# Reading a binding site on DegU, swap by swap

A tyrosine sits in a loop of our target, the transcriptional regulatory protein DegU from Ferrimicrobium, with arginines nearby and a leucine-rich stretch further along. Facing it is a 65-residue minibinder that makes contact through two helices. All structures and binding effects here are computed predictions, and none comes from an experiment.

Target sequence, possibly one domain: MIKVVIVDDHTIVRRGLLGILAKAPDCKIVGEAAGIAQAKQVISAQLPDVVCCDLKLQDGDGASLVAWVRDRTEANALVLTTYDEPALVRSALAAGAKGYLLKDVEESILFDAIRRVATGRSYYATAVSSRISHDLLNDALLTQRELEVLTLAASGATNTIIGGVLGISEPTVKTYFARIFGKLGVSTRTQAVVAAIDHGYLDRGAIYR

Starting binder: MPSIEDYLTPPGLRELYERLEEALAEVYRVAGSSGREAREADENYQDVLEFFLEAIEEYQALARR

Structure prediction before any mutation:
């Protein structure tokens, strides 16, 4: 029996979800809340497996509730919202959400998502996850332009020279270095070159030539 | 199935992303088909996505240590 708490500031949404989940024999709504403060009290009392919450709540950002669920409870958060904007999806993911669905989701998908999330696994609506997956890859890896900047730096080029070669301003070169440092987890150009070799972006010959 | 460690390089993460894109294309290809076929494509996509998200997170953690 999967115990579910519903958090949404619209009564008709909560009643609709109650009716839908009543059709799932393995799910039970054990509480509901209209906002973050009430949700924390209900979750603490009911100890649910899954918290289905909206991102827009009357008393704050639902992502803060998601983070609280991650940090203070054994439950997993499933976001159920009308918003598909990539920034909101990434915010929910960063807060520790295990799932993200749109409110127009088919009932069978909602049941499948709740079942996966209850076990600590993820479920993201395909329209939502497809829009962020490319960005997640690009945040983890150096872009072509960042690699070009770093390659020139490894050859000993100054920021002025790098800017001249690439047709960009020196402040823009500094911006690329800040991104490179963040992605590689380093704080100096020397560290960045070494890390790039370790990650397979550059070979050792790039330094010693 | 290769272990996650085999994917914790730039080429490995790009390979996982390609697999994710292939799984997504299958979801779209079978959209509107039988419920079983559509559900199977969806489950596979969710499995690949989960693995991709774990790999991204672990790769970034290794980069920062």
């Amino acid at each position: 029996m999967i115990k579910v708490v519903i958090v949404d500031d619209h009564t008709i949404v909560r009643r609709g979800l109650l009716g839908i989940l009543a059709k799932a024999p393995d799910c039970k709504i054990v509480g509901e809340a209209a906002g973050i403060a009430q949700a924390k009290q209900v979750i603490s009392a009911q100890l649910p497996d899954v918290v289905c919450c909206d991102l827009k709540l009357q008393d704050g950002d639902g992502a803060s509730l998601v983070a609280w669920v991650r940090d203070r409870t054994e439950a997993n958060a499933l976001v159920l919202t009308t918003y598909d904007e990539p920034a909101l999806v990434r915010s929910a993911l960063a807060a520790g959400a295990k799932g993200y669905l749109l409110k127009d989701v088919e009932e069978s998908i909602l049941f499948d998502a709740i079942r996966r999330v209850a076990t600590g696994r993820s479920y993201y609506a395909t329209a939502v996850s497809s829009r962020i997956s490319h960005d997640l890859l690009n945040d983890a890896l150096l872009t072509q332009r960042e690699l070009e900047v770093l390659t020139l730096a490894a050859s000993g080029a100054t920021n002025t020279i790098i800017g001249g070669v690439l047709g960009i301003s020196e402040p823009t070169v500094k911006t690329y270095f800040a991104r490179i440092f963040g992605k590689l987890g380093v704080s100096t150009r020397t560290q960045a070159v070494v890390a790039a070799i370790d990650h397979g972006y550059l070979d050792r010959g790039a330094i010693y030539r | 199935m290769p272990s996650i460690e085999d994917y914790l390089t730039p080429p490995g993460l790009r390979e996982l992303y390609e697999r994710l894109e292939e799984a997504l294309a299958e979801v779209y290809r079978v959209a509107g088909s039988s419920g079983r076929e559509a559900r199977e494509a969806d489950e596979n996509y969710q499995d690949v996505l989960e693995f991709f998200l774990e790999a991204i997170e672990e790769y970034q953690a290794l980069a920062r240590r």

In each round, a script applies swaps to the incumbent, the best design so far. Residues numbered up to 65 are the binder's, and all higher numbers are the target's.

## Round 1

On the second helix, Glu50 forms salt bridges with target Arg116 and Arg121 and hydrogen-bonds to Ser122, while Gln60 rests on Ala140. What does E50D/Q60R do?

Prediction: The modelled interaction gets weaker. Asp50 holds Arg121 and Ser122 but loses Arg116, and Arg60 still meets Ala140. Aspartate, one carbon shorter, probably cannot span both arginines.

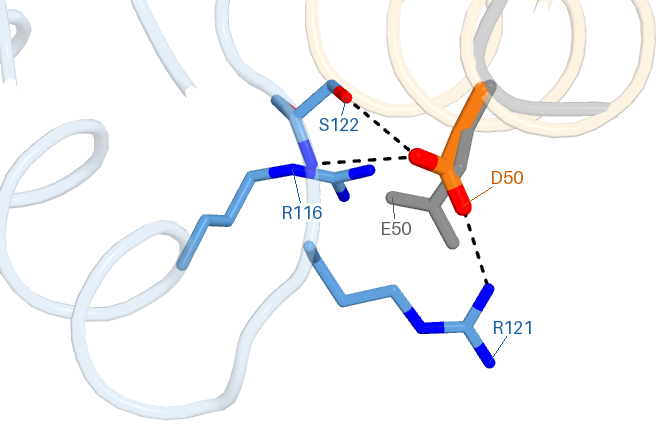
E50D beside target Arg116, Arg121 and Ser122, with the old side chain gray, the new one orange and target residues blue. Throughout, dashed lines are the polar contacts of just the one model drawn; the text counts only contacts that most of the models share.

## Round 2

First-helix Leu13 contacts target Leu141, and Tyr17 lies against Ser133, His134 and Leu137. Second-helix Glu43 grazes Arg116, and Glu50 pairs with both arginines. How does L13K/Y17I/E43L/E50D fare?

Prediction: It ranks far lower, with no reliable binding arrangement. A charge facing Leu141 and the loss of a broad aromatic ring could both contribute.

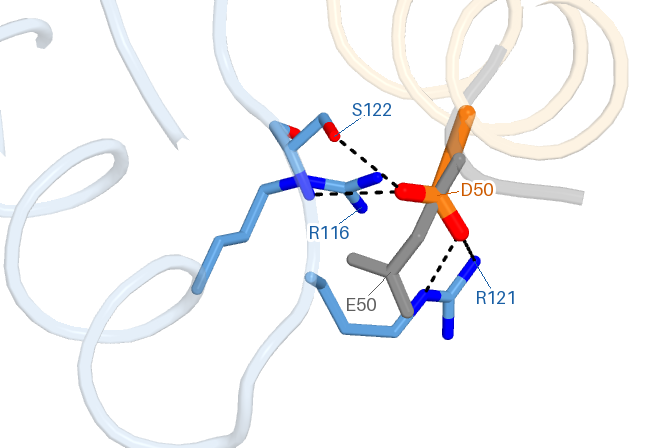
E50D with target Arg116, Arg121 and Ser122.

## Round 3

Leu13 shares target Leu141 with second-helix Tyr59, which also covers Ala140 and hydrogen-bonds to His199. What follows from L13I/Y59L?

Prediction: The modelled interaction gets much weaker. Ile13 still meets Leu141, but Leu59 only brushes Ala140 and Leu141 and loses His199. Hydrophobicity alone seems insufficient without the right reach and shape.

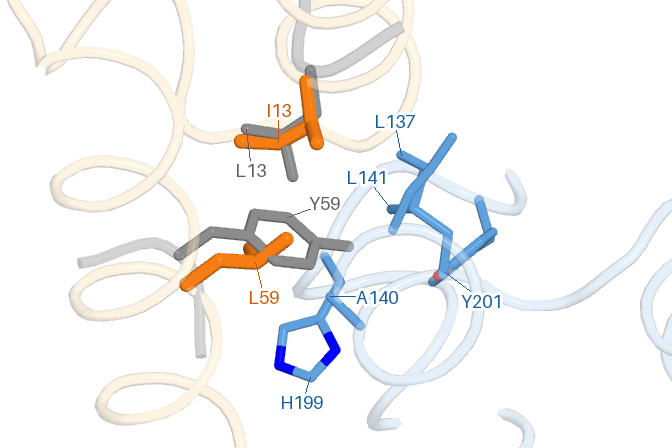
Y59L and L13I near target Ala140, Leu141 and His199.

## Round 4

On the first helix, Arg14 leans on target Leu141 and Leu24 on Thr126. On the second, Glu50 engages the arginines and Leu53 skims Leu93, Tyr124 and Leu136. Where does R14V/L24H/E50T/L53V rank?

Prediction: Lower. His24 keeps Thr126, but both valines make only marginal contact, and Thr50 merely rests on Ser122. Losing its salt bridges is a likely cost, and the binder's Arg39 also parts from Asp112.

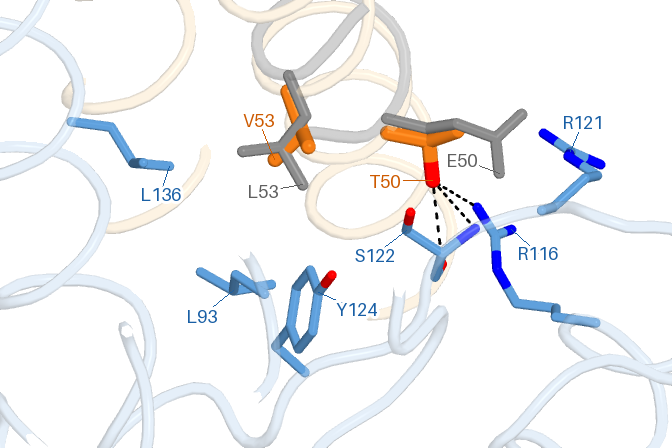
E50T and L53V among target Arg116, Arg121, Ser122, Tyr124 and Leu136.

## Round 5

Pro2, in a binder loop, has no lasting target contact, and Glu43 just reaches Arg116. What happens with P2R/E43M?

Prediction: The modelled interaction gets stronger, and this design becomes the incumbent. Met43 settles against Asp112, Arg116 and Tyr123, while Arg2 makes no stable contact. Flexible methionine plausibly fills this space without putting an acid beside Asp112, though neither swap is tested alone.

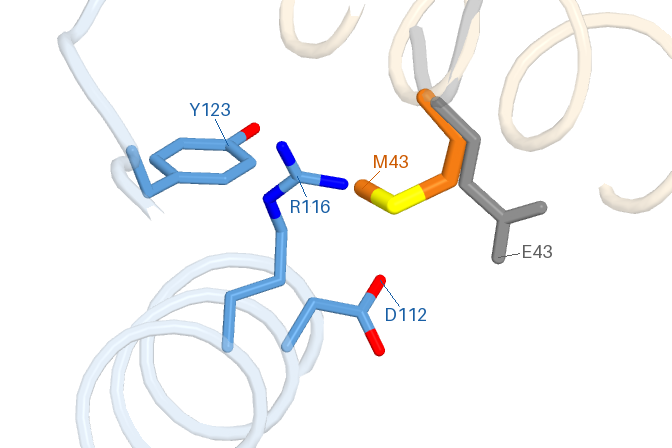
E43M with target Asp112, Arg116 and Tyr123.

## Round 6

Leu13 sits against target Leu141. Ala63, late in the second helix, lightly touches Lys183, Leu184, Gly185 and His199. What comes of L13K/A63E?

Prediction: The design ranks far lower and finds no dependable placement. Both swaps bring charge close to target leucines, where shedding water is probably costly.

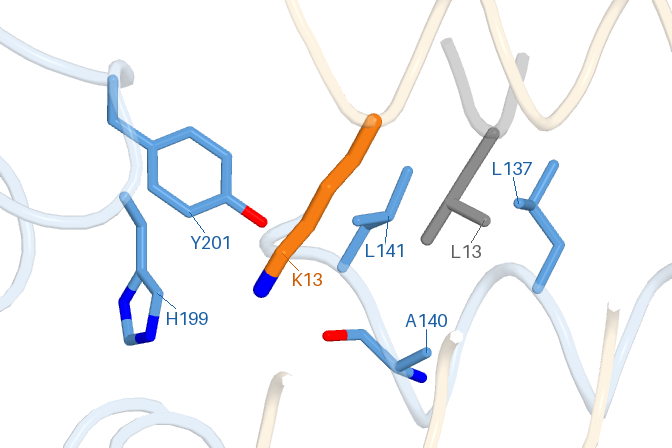
L13K near target Leu137, Leu141 and His199, overlaid on the incumbent's pose.

## Round 7

First-helix Pro10 contacts target Leu141 and Tyr201, and Tyr28 grazes Ser130. Second-helix Asp47 pairs with Arg116 and Arg121, while Ala63 skirts Leu184. How does P10S/Y28F/D47F/A63Y compare?

Prediction: It falls far lower in rank, its position uncertain. Phenylalanine cannot replace the salt bridges of Asp47, and serine offers less nonpolar surface than proline, but the causes cannot be separated.

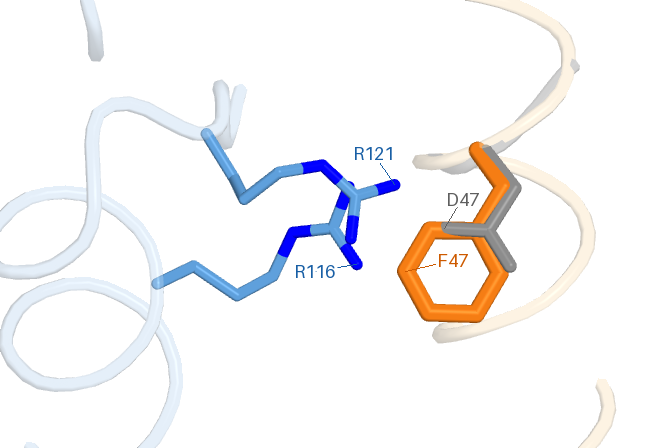
D47F beside target Arg116 and Arg121, overlaid on the incumbent's pose.

## Round 8

First-helix Glu21 brushes target Ser133, and second-helix Ile56 nestles against Leu137 and Ala140. What is the effect of E21M/I56W?

Prediction: A much weaker modelled interaction. Met21 stays peripheral. Trp56 gains packing and a backbone hydrogen bond at Leu136 but gives up Leu137, while binder residues 14, 59 and 60 lose contacts. The bulky ring may wedge its neighbors away.

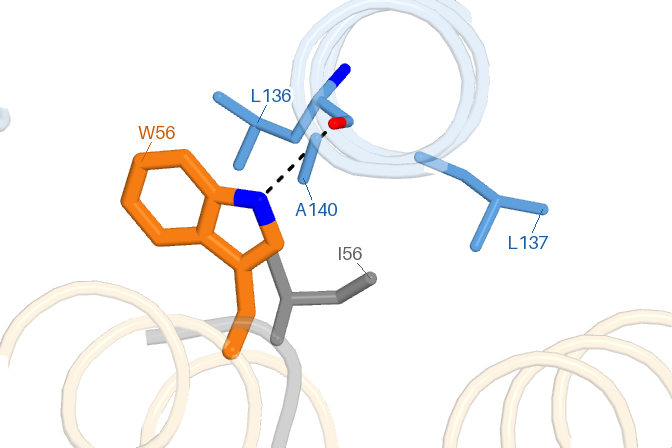
I56W with target Leu136, Leu137 and Ala140.

## Round 9

Pro10 and Tyr59 flank target Leu141, Asp47 pairs with the arginines, and second-helix Phe52 covers Ser133 and Leu137. Where does P10E/D47S/F52W/Y59H land?

Prediction: Far lower, and no trustworthy complex emerges. Removing an acid from the arginines, enlarging a packed ring and adding polarity around Leu141 are all possible causes.

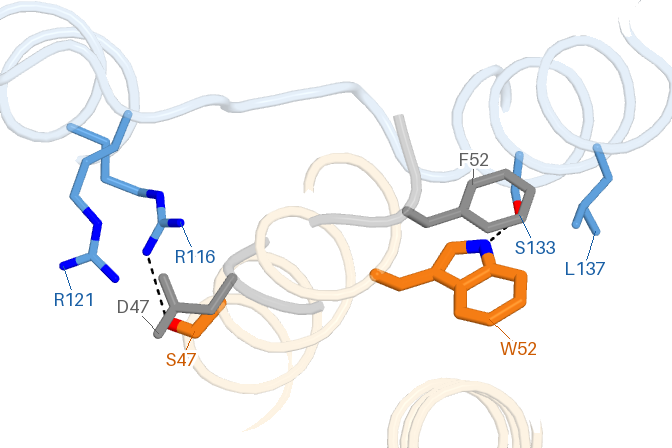
F52W and D47S with target Arg116, Arg121, Ser133 and Leu137.

## Round 10

Glu21 grazes target Ser133, while first-helix Glu22 and loop residue Gly32 make no consistent contact. Ala63 sits loosely by Leu184 and His199. What does E21Q/E22A/G32N/A63V bring?

Prediction: It ranks higher and takes over as the incumbent. Val63 fits against Leu184 and His199, and Ile56 picks up Leu136, although Tyr59 loses its packing on His199. The other swapped positions keep their slight or absent contacts. A modest gain in nonpolar bulk at 63 is a plausible explanation, but it is not isolated.

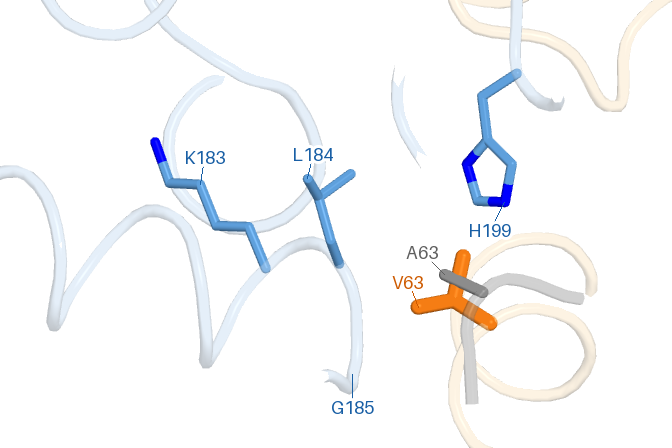
A63V beside target Lys183, Leu184, Gly185 and His199.

## Round 11

Neither Ile4, in a loop, nor Ala38, on the second helix, regularly touches the target. How does I4V/A38R perform?

Prediction: The modelled interaction is about unchanged, so the incumbent stays. Val4 remains out of contact, and Arg38 forms a salt bridge with Glu106. An ion pair at the rim may barely repay the cost of displacing water.

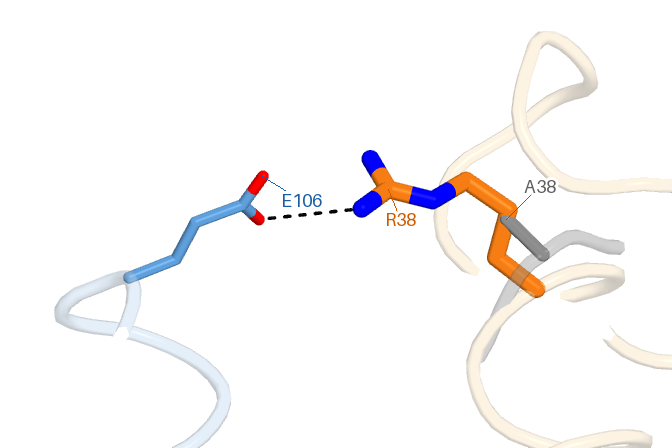
A38R with target Glu106.

## Round 12

Midway along the second helix, Gln46 lies on target Tyr123 and hydrogen-bonds to the backbone of Tyr124. Leu53 now packs against Tyr124. What results from Q46L/L53M?

Prediction: The modelled interaction weakens. Leu46 contacts Arg116 and Tyr123, Met53 trades Tyr124 for Leu93 and Leu136, and the binder's Asp42 loses Tyr123. Leucine's side chain cannot hydrogen-bond, and the new packing apparently fails to compensate.

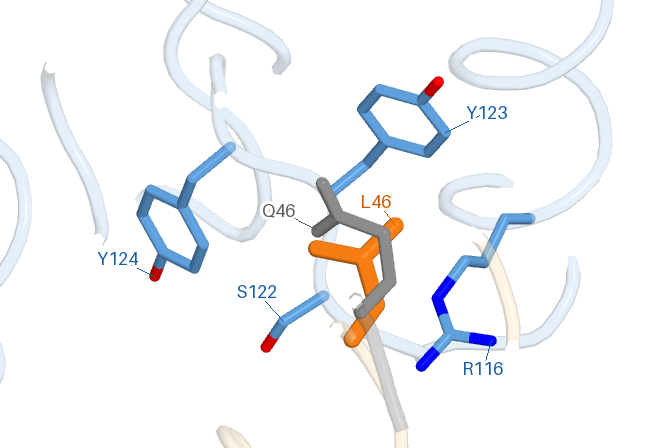
Q46L near target Arg116, Tyr123 and Tyr124.

## Round 13

Leu13 meets target Leu141, while second-helix Tyr45 rests on Thr126 and hydrogen-bonds to Ser129. What does L13F/Y45R change?

Prediction: The ranking drops far lower. Yet Phe13 adds Leu137, and Arg45 hydrogen-bonds to Thr126, Ser129 and the Tyr124 backbone. Binder residues Pro10 and Arg14 both lose their packing on Leu141, suggesting that the new side chains disturb the surrounding fit.

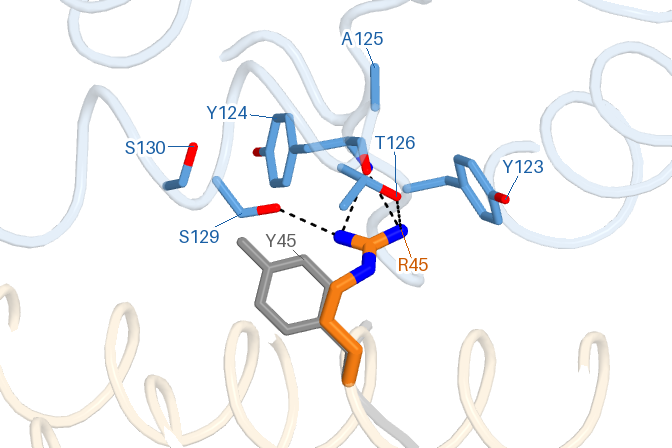
Y45R with target Tyr124, Thr126 and Ser129.

## Round 14

Gln46 holds target Tyr123 and the Tyr124 backbone. One turn along, Leu49 contacts Tyr124 and Ser129. How does Q46I/L49H do?

Prediction: The modelled interaction becomes much weaker. The binder shifts, with Ile46 retaining only Tyr123 and His49 only Tyr124. Its Arg39 and Asp42 also lose their partners. The backbone hydrogen bond and leucine's snug fit may together keep this helix aligned.

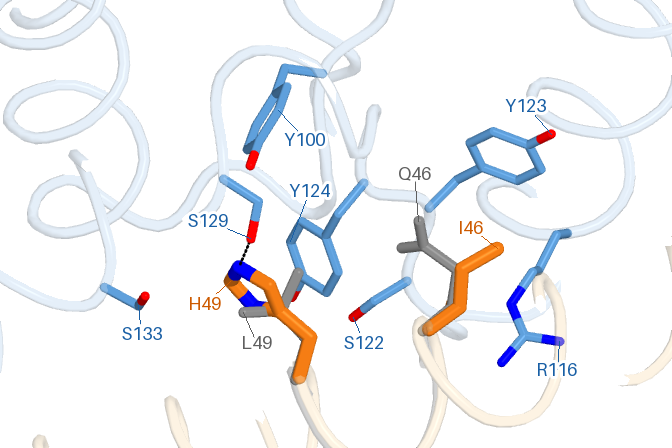
Q46I and L49H near target Tyr123, Tyr124 and Ser129.

## Round 15

Tyr45 hydrogen-bonds to target Ser129, and its neighbor Gln46 to the Tyr124 backbone. What about Y45V/Q46L?

Prediction: It ranks far lower, without a convincing binding position. Neither new side chain can hydrogen-bond. The loss exceeds that of round 12, which also includes Q46L, hinting that Tyr45 matters, though the accompanying swaps differ.

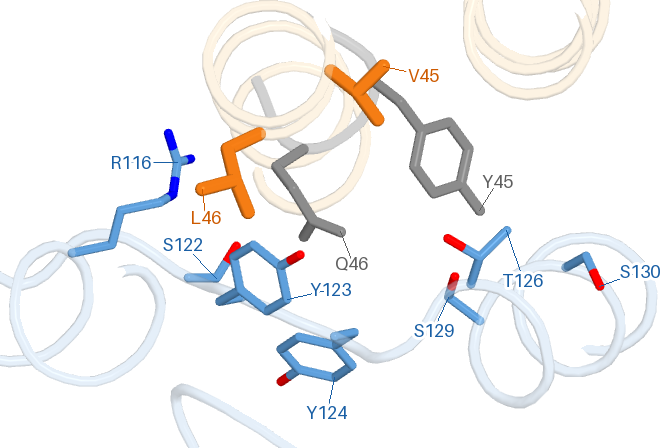
Q46L and Y45V by target Tyr123, Tyr124, Thr126 and Ser129, overlaid on the incumbent's pose.

## Round 16

On the first helix, Leu13 contacts target Leu141 and Leu20 skims Ser133. On the second, Asp42 hydrogen-bonds to Tyr123 and Ile56 meets Leu136 and Leu137. How does L13Q/L20E/D42P/I56L rank?

Prediction: Far lower, with the complex left unresolved. Proline can distort a helix, and polar replacements for leucines may loosen the fold or interface. Little can be concluded about I56L itself.

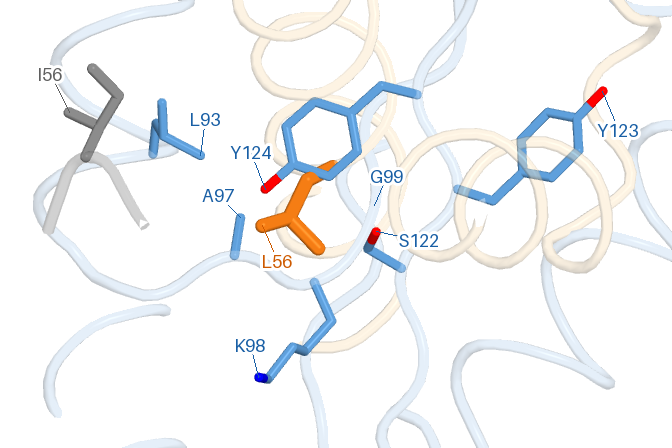
I56L with target Leu93, Tyr123 and Tyr124, overlaid on the incumbent's pose.

## Round 17

Leu13 and Arg14 contact target Leu141, and Arg14 now hydrogen-bonds to the Leu142 backbone. Tyr45 bonds to Ser129, and Val63 meets Leu184 and His199. What does L13E/R14L/Y45F/V63F produce?

Prediction: A far weaker modelled interaction and no credible arrangement. The swaps put charge beside Leu141, remove hydrogen-bonding groups and may crowd position 63. Any of these could contribute.

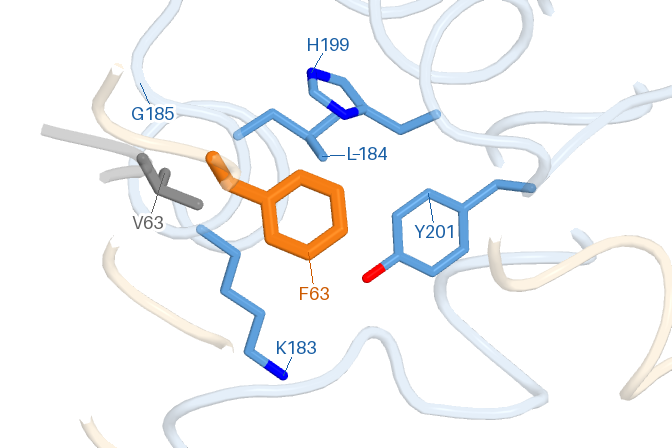
V63F near target Leu184, His199 and Tyr201.

## Round 18

Leu24 rests on target Thr126. Along the second helix, Arg39 pairs with Asp112, Met43 lies against Asp112, Arg116 and Tyr123, and Gln46 bonds to the Tyr124 backbone. How does L24F/R39M/M43I/Q46K turn out?

Prediction: It ranks far lower and cannot be placed with any certainty. Met39 cannot form the salt bridge, and Lys46 would bring positive charge near Arg116, which may explain part of the loss.

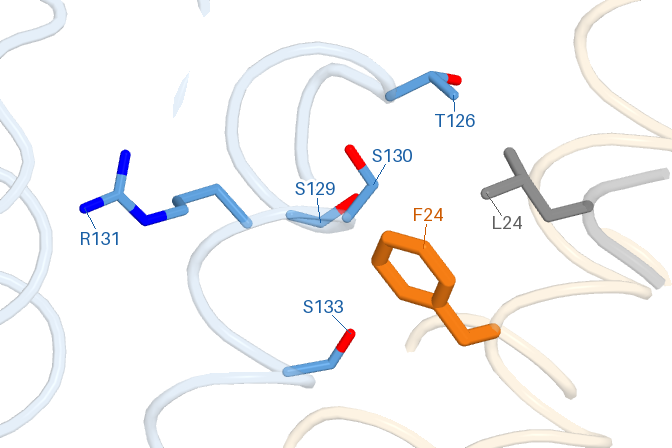
L24F near target Thr126, Ser129 and Ser130, overlaid on the incumbent's pose.

## What the predictions favor

The best design comes from round 10 and carries P2R/E21Q/E22A/G32N/E43M/A63V. It ranks higher than the start, and its interface is predicted with confidence.

Final binder: MRSIEDYLTPPGLRELYERLQAALAEVYRVANSSGREAREADMNYQDVLEFFLEAIEEYQALVRR

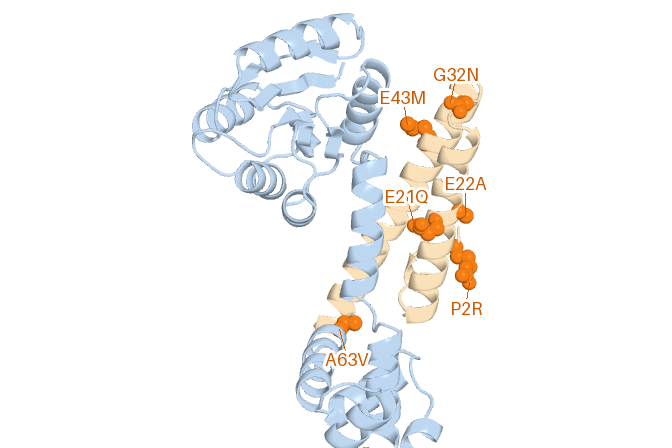
The final complex, with the target pale blue, the binder pale orange and side chains that differ from the start as orange spheres.

Most lessons here are inferred from combined swaps. Around target Arg116 and Arg121, the predictions favor acids at binder positions 47 and 50, with glutamate's reach at 50. Nearby, Arg39 pairs with Asp112, and flexible Met43 packs beside Tyr123.

From target Tyr123 to Ser129, they favor side chains that both pack and hydrogen-bond: Asp42, Tyr45 and Gln46, supported by Leu49 and Leu53.

Around target Leu136, Leu137 and Leu141, they favor closely fitted nonpolar and aromatic residues: Pro10, Leu13, Tyr17, Phe52, Ile56 and Tyr59. Every variant replacing Leu13 ranks far lower, even with another hydrophobic residue. Beside Leu184 and His199, compact Val63 appears to suit the site, whereas designs with glutamate or an aromatic ring there rank far lower.

The predictions argue against charge facing the target's leucines, oversized rings in packed spaces, the loss of Gln46's bond to the target backbone, and new contacts that displace existing ones.